# Reading a Binder Against Agmatinase, Mutation by Mutation

## The acidic corner and the starting design

The most distinctive residue at this site was a glutamate: one of the few acids on a surface crowded with lysines and arginines. It belonged to the target, agmatinase from an Aerophobetes bacterium (possibly one domain of it), an enzyme that splits agmatine into putrescine and urea. The binder was a 74-residue minibinder.

Target sequence: MNSENEMRSSPENPYILSFADLPPHLRDPEKSLVRIIPVPYEATVSYKGGTKEAPLAVIQASANLELWDEELSTQPCRVGISTFPPLKCSSAGPKATLTKIYEYVKENLIPDRFYVFIGGEHSITPGIVKAFSEKYPSVSVLQLDAHADLRNRYEGSFYNHACVMRRVAEYVVSFAQLGIRSLSQEEALYLRKNNIPHQTSLQILQSDKWKEIVDEKLSQVVYLTIDLDVLDPSIMPSVGTPEPGGLTWHKILEIIRYTASCKKIVGVDVVELSPIPGIVAPDFLVAKLIYKIIGYKFFKNDL

Starting binder sequence: RRFRFNDEDEDDAALDKDPDYQPFGDDDPEGRETIRERRRRARDADDAEREREEEYEARGLSPYERELAEIRRQ

Here is the predicted structure of the unmutated complex.
């Protein structure tokens, strides 16, 4: 049951965390279909209270998950869920960090595995997507986000959180955006000029036309990037830029369930959680969201 | 029906020429692929995937049979 990818406590790493606190036979990286990769990256010189703390908070919260999924009538963990050590990020800036993320993911990617990246900032996503585009040349991206992230450069950088999808666009055949409710004029003009498939949060509330976007505008192989600020602040206050009028728990699950039913989701990242001490519900929400995603990925035919 | 970025996108061409933009990754400056070239490679891969999907549908393959065919192709 022991493997090189299962960490044990040591003086340099005094404890080891595993998503959902699974027994060894369900967390063995050689046998598990799911790979959890923590990416505790925060791009600023700011040191405090941010998204770099999210992977630990989510994994700690996941120990409290009930493993039975009442919707799917199964325990999704039976596919095996391995948890990798936190990816060491560079303090030399976002470009150096993206290079390290890309190189790590490129070396880690194995066909027929499902990858879950727990951020960190959204700025990690272009590094991951570059690696996925090399393994899955036809990959497209579905972004769930309150923000478009379509600036080409912001505050002197091509690589910060506001530029994520402009960088992603360099590598993928297509992408689509769901949940948009905050963007600049520059971004709105870019969306229109390029006819980028998208639905605002209001449009998602008013109709099911987002299903047409998922079905028709994306290639068959999909990478899913979830900025948690897509969720309404009433259930997800633990983000840097909370925007009112976001998605409910059941709406985000419906979108993910539908996407899994008609596309091959090969990886997902969940980003922008900034844990609030003493408020545990958002951390647990993310842990459960990840578990539901795994369930929909592998048991979609049981729906 | 599928959305695809334009192969001849002017914003991509401008970015490839921007002296301030240095792509991340393992790019060799002399062998560096432009955004346009990456986009075309992605489009070619999508076209190939589409052809395989059409072939599987014409053969009446179930989802399981398509997965098996993909494993054998690899």
């Amino acid at each position: 049951m022991n493997s090189e990818n299962e960490m044990r406590s040591s003086p340099e790493n005094p404890y080891i965390l595993s998503f959902a606190d699974l027994p060894p036979h369900l967390r063995d990286p050689e046998k598990s279909l799911v790979r959890i990769i923590p990416v505790p990256y925060e791009a600023t010189v700011s040191y405090k209270g941010g998204t770099k703390e999210a992977p630990l908070a989510v994994i700690q919260a996941s120990a409290n998950l009930e493993l039975w999924d009442e919707e799917l009538s199964t325990q999704p963990c039976r596919v095996g869920i391995s948890t990798f050590p936190p990816l060491k990020c560079s303090s030399a800036g976002p470009k150096a960090t993206l290079t390290k993320i890309y190189e790590y993911v490129k070396e880690n990617l194995i066909p027929d595995r499902f990858y879950v990246f727990i951020g960190g900032e959204h700025s990690i996503t272009p590094g991951i997507v570059k690696a996925f585009s090399e393994k899955y040349p036809s990959v497209s991206v579905l972004q769930l986000d309150a923000h478009a992230d379509l600036r080409n450069r912001y505050e002197g950088s091509f690589y910060n959180h506001a530029c994520v999808m402009r960088r992603v666009a360099e590598y993928v055949v297509s992408f689509a955006q769901l949940g948009i409710r905050s963007l600049s004029q520059e971004e709105a003009l870019y969306l229109r000029k390029n006819n980028i498939p998208h639905q605002t949060s209001l449009q998602i509330l008013q109709s099911d036309k987002w299903k047409e976007i998922v079905d028709e505008k994306l290639s068959q192989v999909v990478y899913l990037t979830i900025d948690l600020d897509v969720l309404d602040p009433s259930i997800m206050p633990s983000v840097g830029t909370p925007e009112p009028g976001g998605l409910t728990w059941h709406k985000i699950l419906e979108i993910i369930r539908y996407t899994a039913s008609c596309k091959k989701i090969v990886g997902v990242d969940v980003v922008e959680l900034s844990p609030i001490p003493g408020i545990v519900a958002p951390d647990f929400l993310v842990a459960k969201l990840i578990y539901k995603i795994i369930g929909y990925k592998f048991f979609k035919n049981d729906l | 029906r599928r959305f695809r970025f334009n192969d001849e996108d002017e914003d991509d061409a401008a970015l490839d020429k921007d002296p301030d933009y240095q792509p991340f990754g393992d790019d060799d400056p002399e062998g560096r692929e432009t955004i346009r070239e990456r986009r075309r490679r992605a489009r070619d891969a999508d076209d190939a995937e589409r052809e395989r999907e059409e072939e599987y549908e014409a053969r009446g393959l179930s989802p399981y049979e398509r997965e098996l065919a993909e494993i054998r192709r690899q």

That glutamate was E170 of the target. In the starting model, the binder's Y21 hydrogen-bonded to it, R38 formed a salt bridge with it, and I35 rested against it. Around this corner, the binder's loops and first two helices covered F158, Y159, Y171 and V173, while its first residues ran along K217. Every verdict on binding below is a prediction drawn from a modelled interface; neither structures nor outcomes were measured.

## The N-terminal loop and the first turns

The first design combined F3Y + L15Y + Y21F. In the binder's opening loop, F3 sat against S174, N195, I196, P197 and K217, and its backbone hydrogen-bonded to the backbone of K217. L15, on helix 1, touched F158. Y21, in the next loop, lay against F158, Y159, R167 and E170 and hydrogen-bonded to E170. As a variant of the baseline, the triple mutant was predicted to be a far weaker binder of the target. The model did not settle on a trustworthy pose, so no new contacts could be read. Losing the Y21 hydroxyl, which removed a polar partner for E170, may have contributed, but the three mutations were not separated.

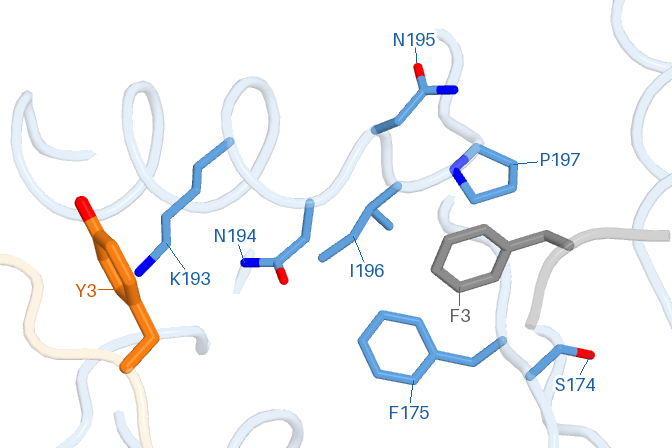
Close-up of F3Y laid onto the earlier design's pose, near S174, N195, I196 and P197, with the old side chain gray, the new one orange and target residues blue. Dashes in these pictures mark polar contacts in a single prediction; only those that persist from model to model count as bonds in the text.

The second design was D26F + R39P, again on the starting sequence. D26, in the loop before helix 2, had no steady partner on the target. R39, on helix 2, hydrogen-bonded through its side chain to the backbone of A169. This pair was predicted to weaken affinity for the target severely. Again the modelled placement was too uncertain to interpret. Proline often disrupts a helix and cannot replace arginine's hydrogen bond, so R39P was a plausible contributor, though not an isolated one.

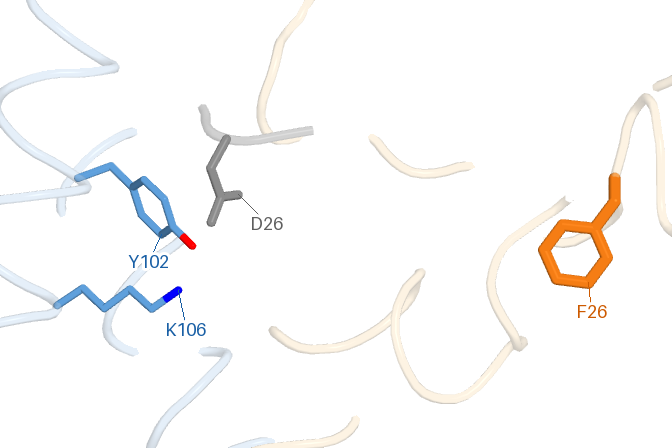
Close-up of D26F laid onto the earlier design's pose, with target residues Y102 and K106.

## The far end of helix 2 and the charged rim

Next came E53Y + E67D. E53, near the end of helix 2, only grazed Q220, and E67, on helix 3, had no lasting contact. It would seem that this pair left predicted affinity for the target higher, and both mutations were carried forward. Y53 now lay against Q220, and D67 came just within reach of K264. E49 also gained contact with S138 and a hydrogen bond to the backbone of Q220, while L15 lost F158 and F3 lost its K217 backbone bond. The larger, uncharged tyrosine probably offered Q220 more surface.

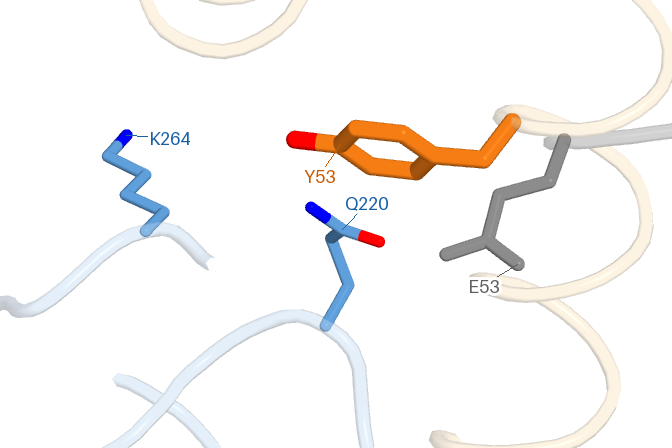
Close-up of E53Y, with target residues Q220 and K264.

D11E + D26E + I71D followed. D11, on helix 1, formed a salt bridge with K193; D26 was still unpartnered; I71, on helix 3, brushed D112. Binding of the target by this binder was predicted to improve, and all three mutations joined the baseline. E11 now bridged both R166 and K193, E26 paired with K130, and D71 paired with K264 while resting against D112. The likely common thread was charge: acids placed among the target's basic residues.

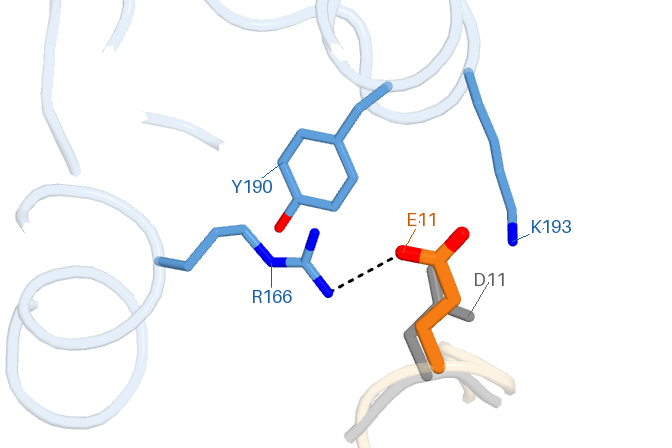
Close-up of D11E, with target residues R166, Y190 and K193.

## The pocket under residue 24

F24I + D46A turned to the middle of the interface. F24, in the loop before helix 2, filled a pocket formed by L98, Y102, P126, G127, K130, Y159 and Y171, and its backbone hydrogen-bonded to Y159. D46, on helix 2, touched V173. Predicted binding was on par with that of the baseline, which stayed unchanged. I24 kept most of the pocket and the backbone bond but gave up G127 and Y171; A46 still met V173. The smaller apolar side chain apparently filled the pocket well enough.

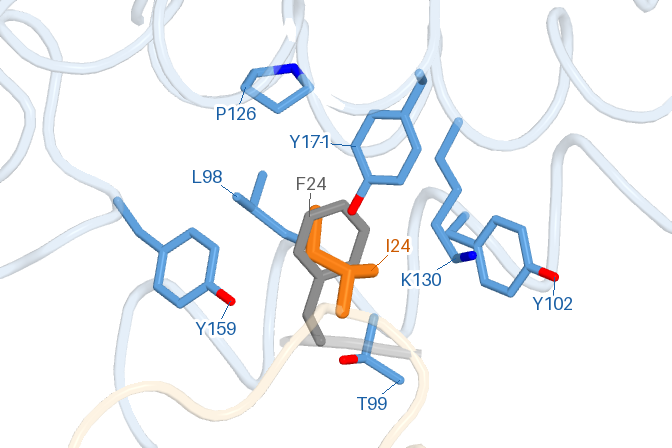
Close-up of F24I, with target residues L98, Y102, P126, K130, Y159 and Y171.

## Both sides of E170

R2K + R38H changed two arginines. R2, in the opening loop, lay along K217, L218 and S219, with a side-chain hydrogen bond to the backbone of L218 and a backbone pairing with E216. R38, on helix 2, formed a salt bridge with E170, hydrogen-bonded to its backbone and covered Y171. The double mutant was expected to bind the target less avidly than the baseline, so it was set aside. K2 made only glancing contact with its old neighbors, and H38 turned to S133 and E134 while keeping Y171. Losing the R38 salt bridge to E170 offered a reasonable partial explanation.

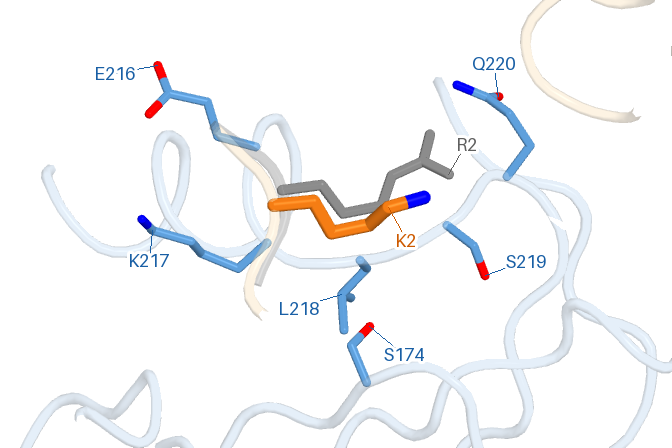
Close-up of R2K, with target residues E216, K217, L218 and S219.

Y21A + R38H altered both polar partners of E170. In the baseline, Y21 hydrogen-bonded to R167 as well as E170 and lay against F158 and Y159; R38 was as just described. As a variant of the baseline, this design was predicted to be a much weaker binder, and it was not kept. No dependable pose emerged. Alanine has neither a ring nor a hydroxyl, so it could not supply what Y21 had, though R38H changed at the same time.

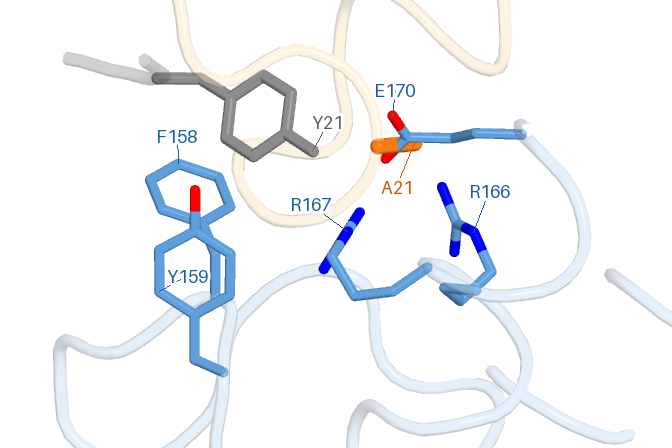
Close-up of Y21A laid onto the earlier design's pose, with target residues F158, Y159, R167 and E170.

R39L + Y64Q + D67W spanned helices 2 and 3. R39 held the backbone of A169. Y64 rested on F298 and K300, with a backbone hydrogen bond to N301. D67 formed salt bridges with K297 and K300 and also touched K264. These mutations were predicted to weaken affinity sharply, and the baseline stood. The binder adopted a different pose, in which L39 met S174 and F175 while Q64 and W67 found no steady partner. Tryptophan's lack of negative charge suited the lysines poorly, but the wholesale movement prevented any finer assignment.

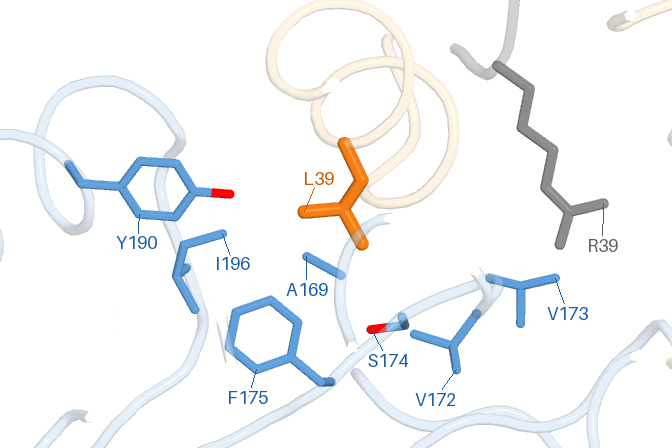
Close-up of R39L, with the old binder laid onto the new pose, near target residues A169, V173, S174 and F175.

## Helix 2 over V173 and Q220

F24I + D46S + E49L returned to the pocket. F24 and D46 had the contacts already described. E49, one turn further along helix 2, hydrogen-bonded to S138 and to the backbone of Q220 and V221. It would seem that this trio raised predicted affinity for the target, and all three mutations were carried forward. I24 held the pocket, now including T99, S46 still touched V173, and L49 lay against S138, Q220 and V221. F5 gained V173, but R2 lost L218 and S219, and Y21 lost its bond to R167. Since F24I had only matched the baseline beside D46A, the gain may have come from S46 or L49; an apolar leucine did suit V221.

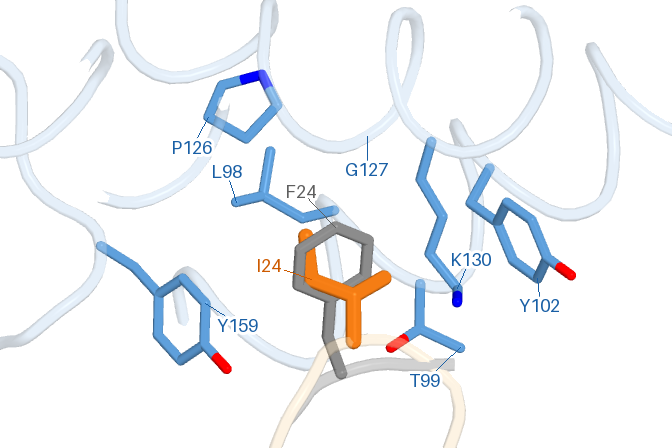
Close-up of F24I in this combination, with target residues L98, T99, Y102, P126, K130 and Y159.

## Y21 and its neighbors

Y21M + A45S came next. Y21 still lay among F158, Y159, R167 and E170, with its hydrogen bond to E170; A45, on helix 2, touched P137 and S138. Binding after these changes was predicted to deteriorate greatly, and the baseline was retained. In a different pose, M21 moved to Y102, K130, Y159 and Y171, and S45 touched nothing steadily. Methionine could not replace tyrosine's hydroxyl at E170, one likely part of the loss.

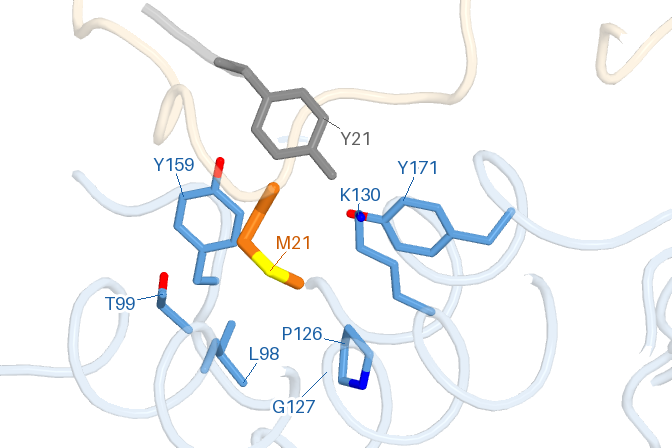
Close-up of Y21M, with the old binder laid onto the new pose, near target residues K130, Y159 and Y171.

Y21F + D27M + S46L kept a ring at position 21. D27, in the loop before helix 2, formed a salt bridge with K95, and S46 touched V173. Predicted binding was far worse than that of the baseline, so nothing was carried forward. The pose shifted: F21 kept only Y159, M27 had no lasting contact, and L46 met S219 instead of V173. Losing D27's charge opposite K95 was a probable cost, alongside the missing hydroxyl at 21.

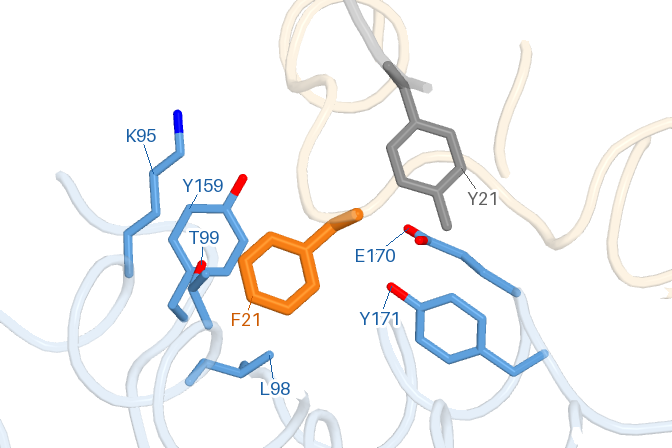
Close-up of Y21F, with the old binder laid onto the new pose, near target residues K95, Y159, E170 and Y171.

Y21I + I24V + R38D changed three central positions. Y21 held E170 and its neighbors, I24 filled the pocket around L98 and Y159, and R38 hydrogen-bonded to the backbone of E170 while covering Y171. The triple mutant was expected to bind the target far less avidly than the baseline, and it was dropped. The model gave no reliable arrangement to inspect. R38D would have placed a negative charge near E170, a likely source of repulsion.

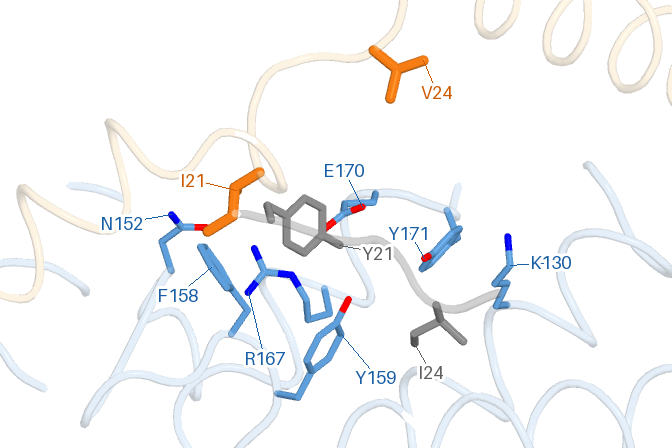
Close-up of Y21I and I24V laid onto the earlier design's pose, with target residues K130, F158, Y159, R167 and E170.

## Helix 3 and the C-terminal rim

Q22M + A42Q + P63W touched three separate areas. Q22 lay against K95, with a backbone hydrogen bond to Y159; A42, on helix 2, met V173; and P63, at the start of helix 3, touched K300. As a variant of the baseline, this design was predicted to be a weaker binder, and the baseline stayed in place. M22 kept its contacts, and Q42 added a hydrogen bond to the backbone of Y171. W63 left K300 for S261 and C262, while S62 lost its bond to N301. The bulkier W63 may have disturbed this edge.

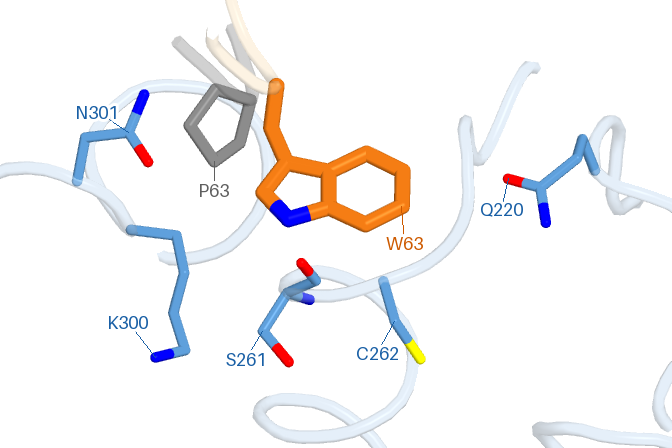
Close-up of P63W, with target residues S261, C262, K300 and N301.

L15Q + Y64W paired helix 1 with helix 3. L15 touched F158 and E170; Y64 rested on F298 and K300, with its backbone bonded to N301. These mutations were predicted to weaken affinity for the target markedly, and they were not adopted. The pose shifted, Q15 lost steady contact, and W64 spread over L33, D112, K297 and F298. New salt bridges from D16 to R166 and D18 to R153 did not rescue the prediction. Polar glutamine was probably a poor match for F158.

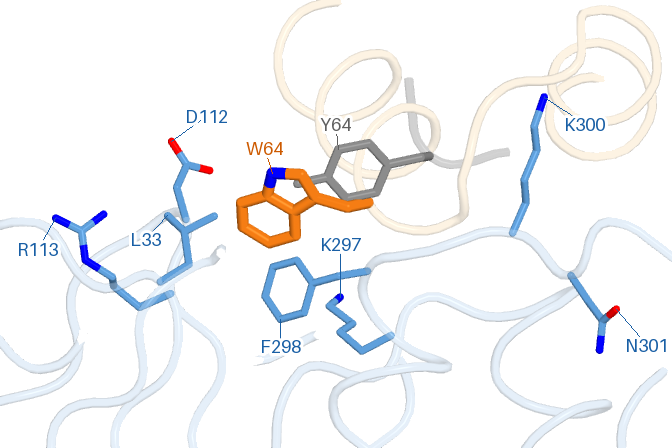
Close-up of Y64W, with target residues L33, D112, K297, F298 and K300.

S46Q + S62T + D67E made three modest-looking changes. S46 touched V173, S62 hydrogen-bonded to N301, and D67 sat by K264 with a salt bridge to K300. It would seem that this trio left predicted affinity far lower, so the baseline held. Q46 gained hydrogen bonds to S174 and the backbone of S138, and E67 bridged both K297 and K300. However, T62 only skimmed N301, and Y64 lost F298, K300 and N301. The added contacts did not explain the drop; the loss around Y64 was the clearest clue.

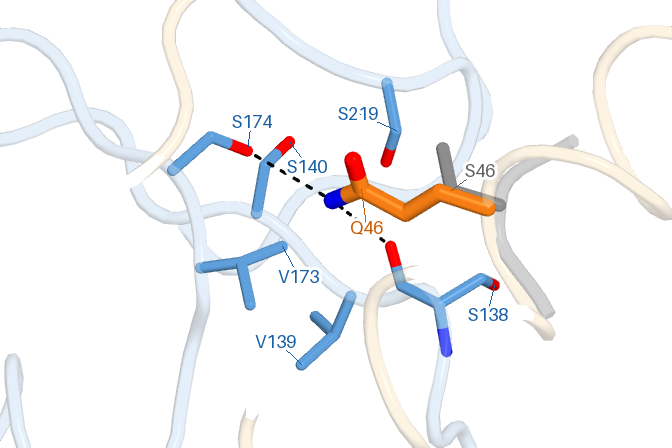
Close-up of S46Q, with target residues S138, V173, S174 and S219.

## The loop from 22 to 24

Q22R + I24F + Y53E revisited three positions. Q22 lay against K95, I24 filled its pocket, and Y53 covered Q220. Binding of the target was predicted to deteriorate badly, and the baseline was kept. R22 made backbone hydrogen bonds to K95 and Y159, F24 regained G127 and Y171, and E53 still touched Q220. L49, however, lost Q220 and V221, and S62 lost N301. Arginine's positive charge near K95 was a likely penalty, but its share was not isolated.

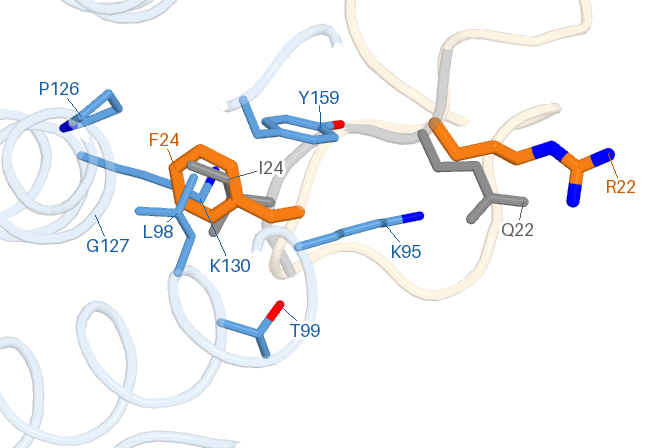
Close-up of Q22R and I24F, with target residues K95, L98, G127, K130 and Y159.

The best design was therefore the baseline carrying D11E, F24I, D26E, D46S, E49L, E53Y, E67D and I71D. It was predicted to bind far better than the starting design, with a confidently modelled interface.

Final binder sequence: RRFRFNDEDEEDAALDKDPDYQPIGEDDPEGRETIRERRRRARDASDALRERYEEYEARGLSPYERDLAEDRRQ

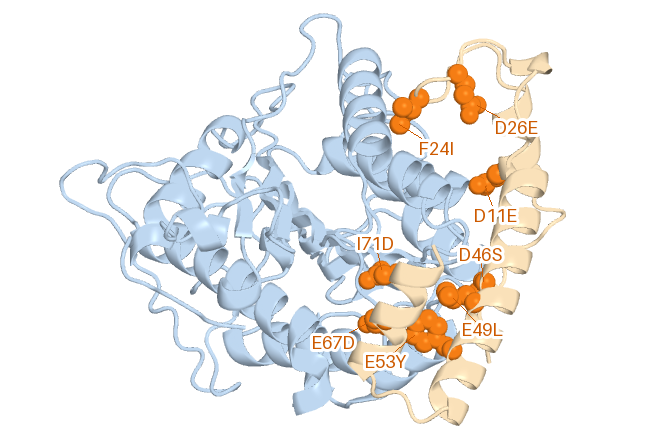
The whole final complex, with the target pale blue, the binder pale orange and the side chains that differ from the start shown as orange spheres.

## What this target wants from a binder

The predictions favored a tyrosine at binder position 21, where a ring met F158 and Y159 and a hydroxyl could serve E170. Phenylalanine, alanine, methionine and isoleucine all appeared in far weaker designs, though never alone. Arginine was favored at 38, beside E170 and Y171, and at 39, near the backbone of A169; their replacements also always came in company.

Position 24 called for an apolar side chain. Isoleucine matched phenylalanine in one pairing and was part of a better trio, but the later valine and phenylalanine designs were too mixed to rank those residues. Leucine at 15 was the safer choice against F158, as tyrosine and glutamine both accompanied large losses. At 46, over V173, the predictions favored a small side chain: serine accompanied a gain and alanine a tie, while leucine and glutamine accompanied large losses. Leucine at 49 and tyrosine at 53 appeared suited to the S138, Q220 and V221 surface.

Around the rim, the predictions favored acids facing bases: E11 toward R166 and K193, E26 toward K130, D27 toward K95, and D67 and D71 toward K300 and K264. Y64 was best left resting on F298 and K300.

What to avoid followed from the same chemistry: positive charge beside K95, negative charge beside E170, and loss of the polar contacts around E170. Extra contacts were no guarantee either, since some designs gained hydrogen bonds or salt bridges and still fared far worse in the predictions.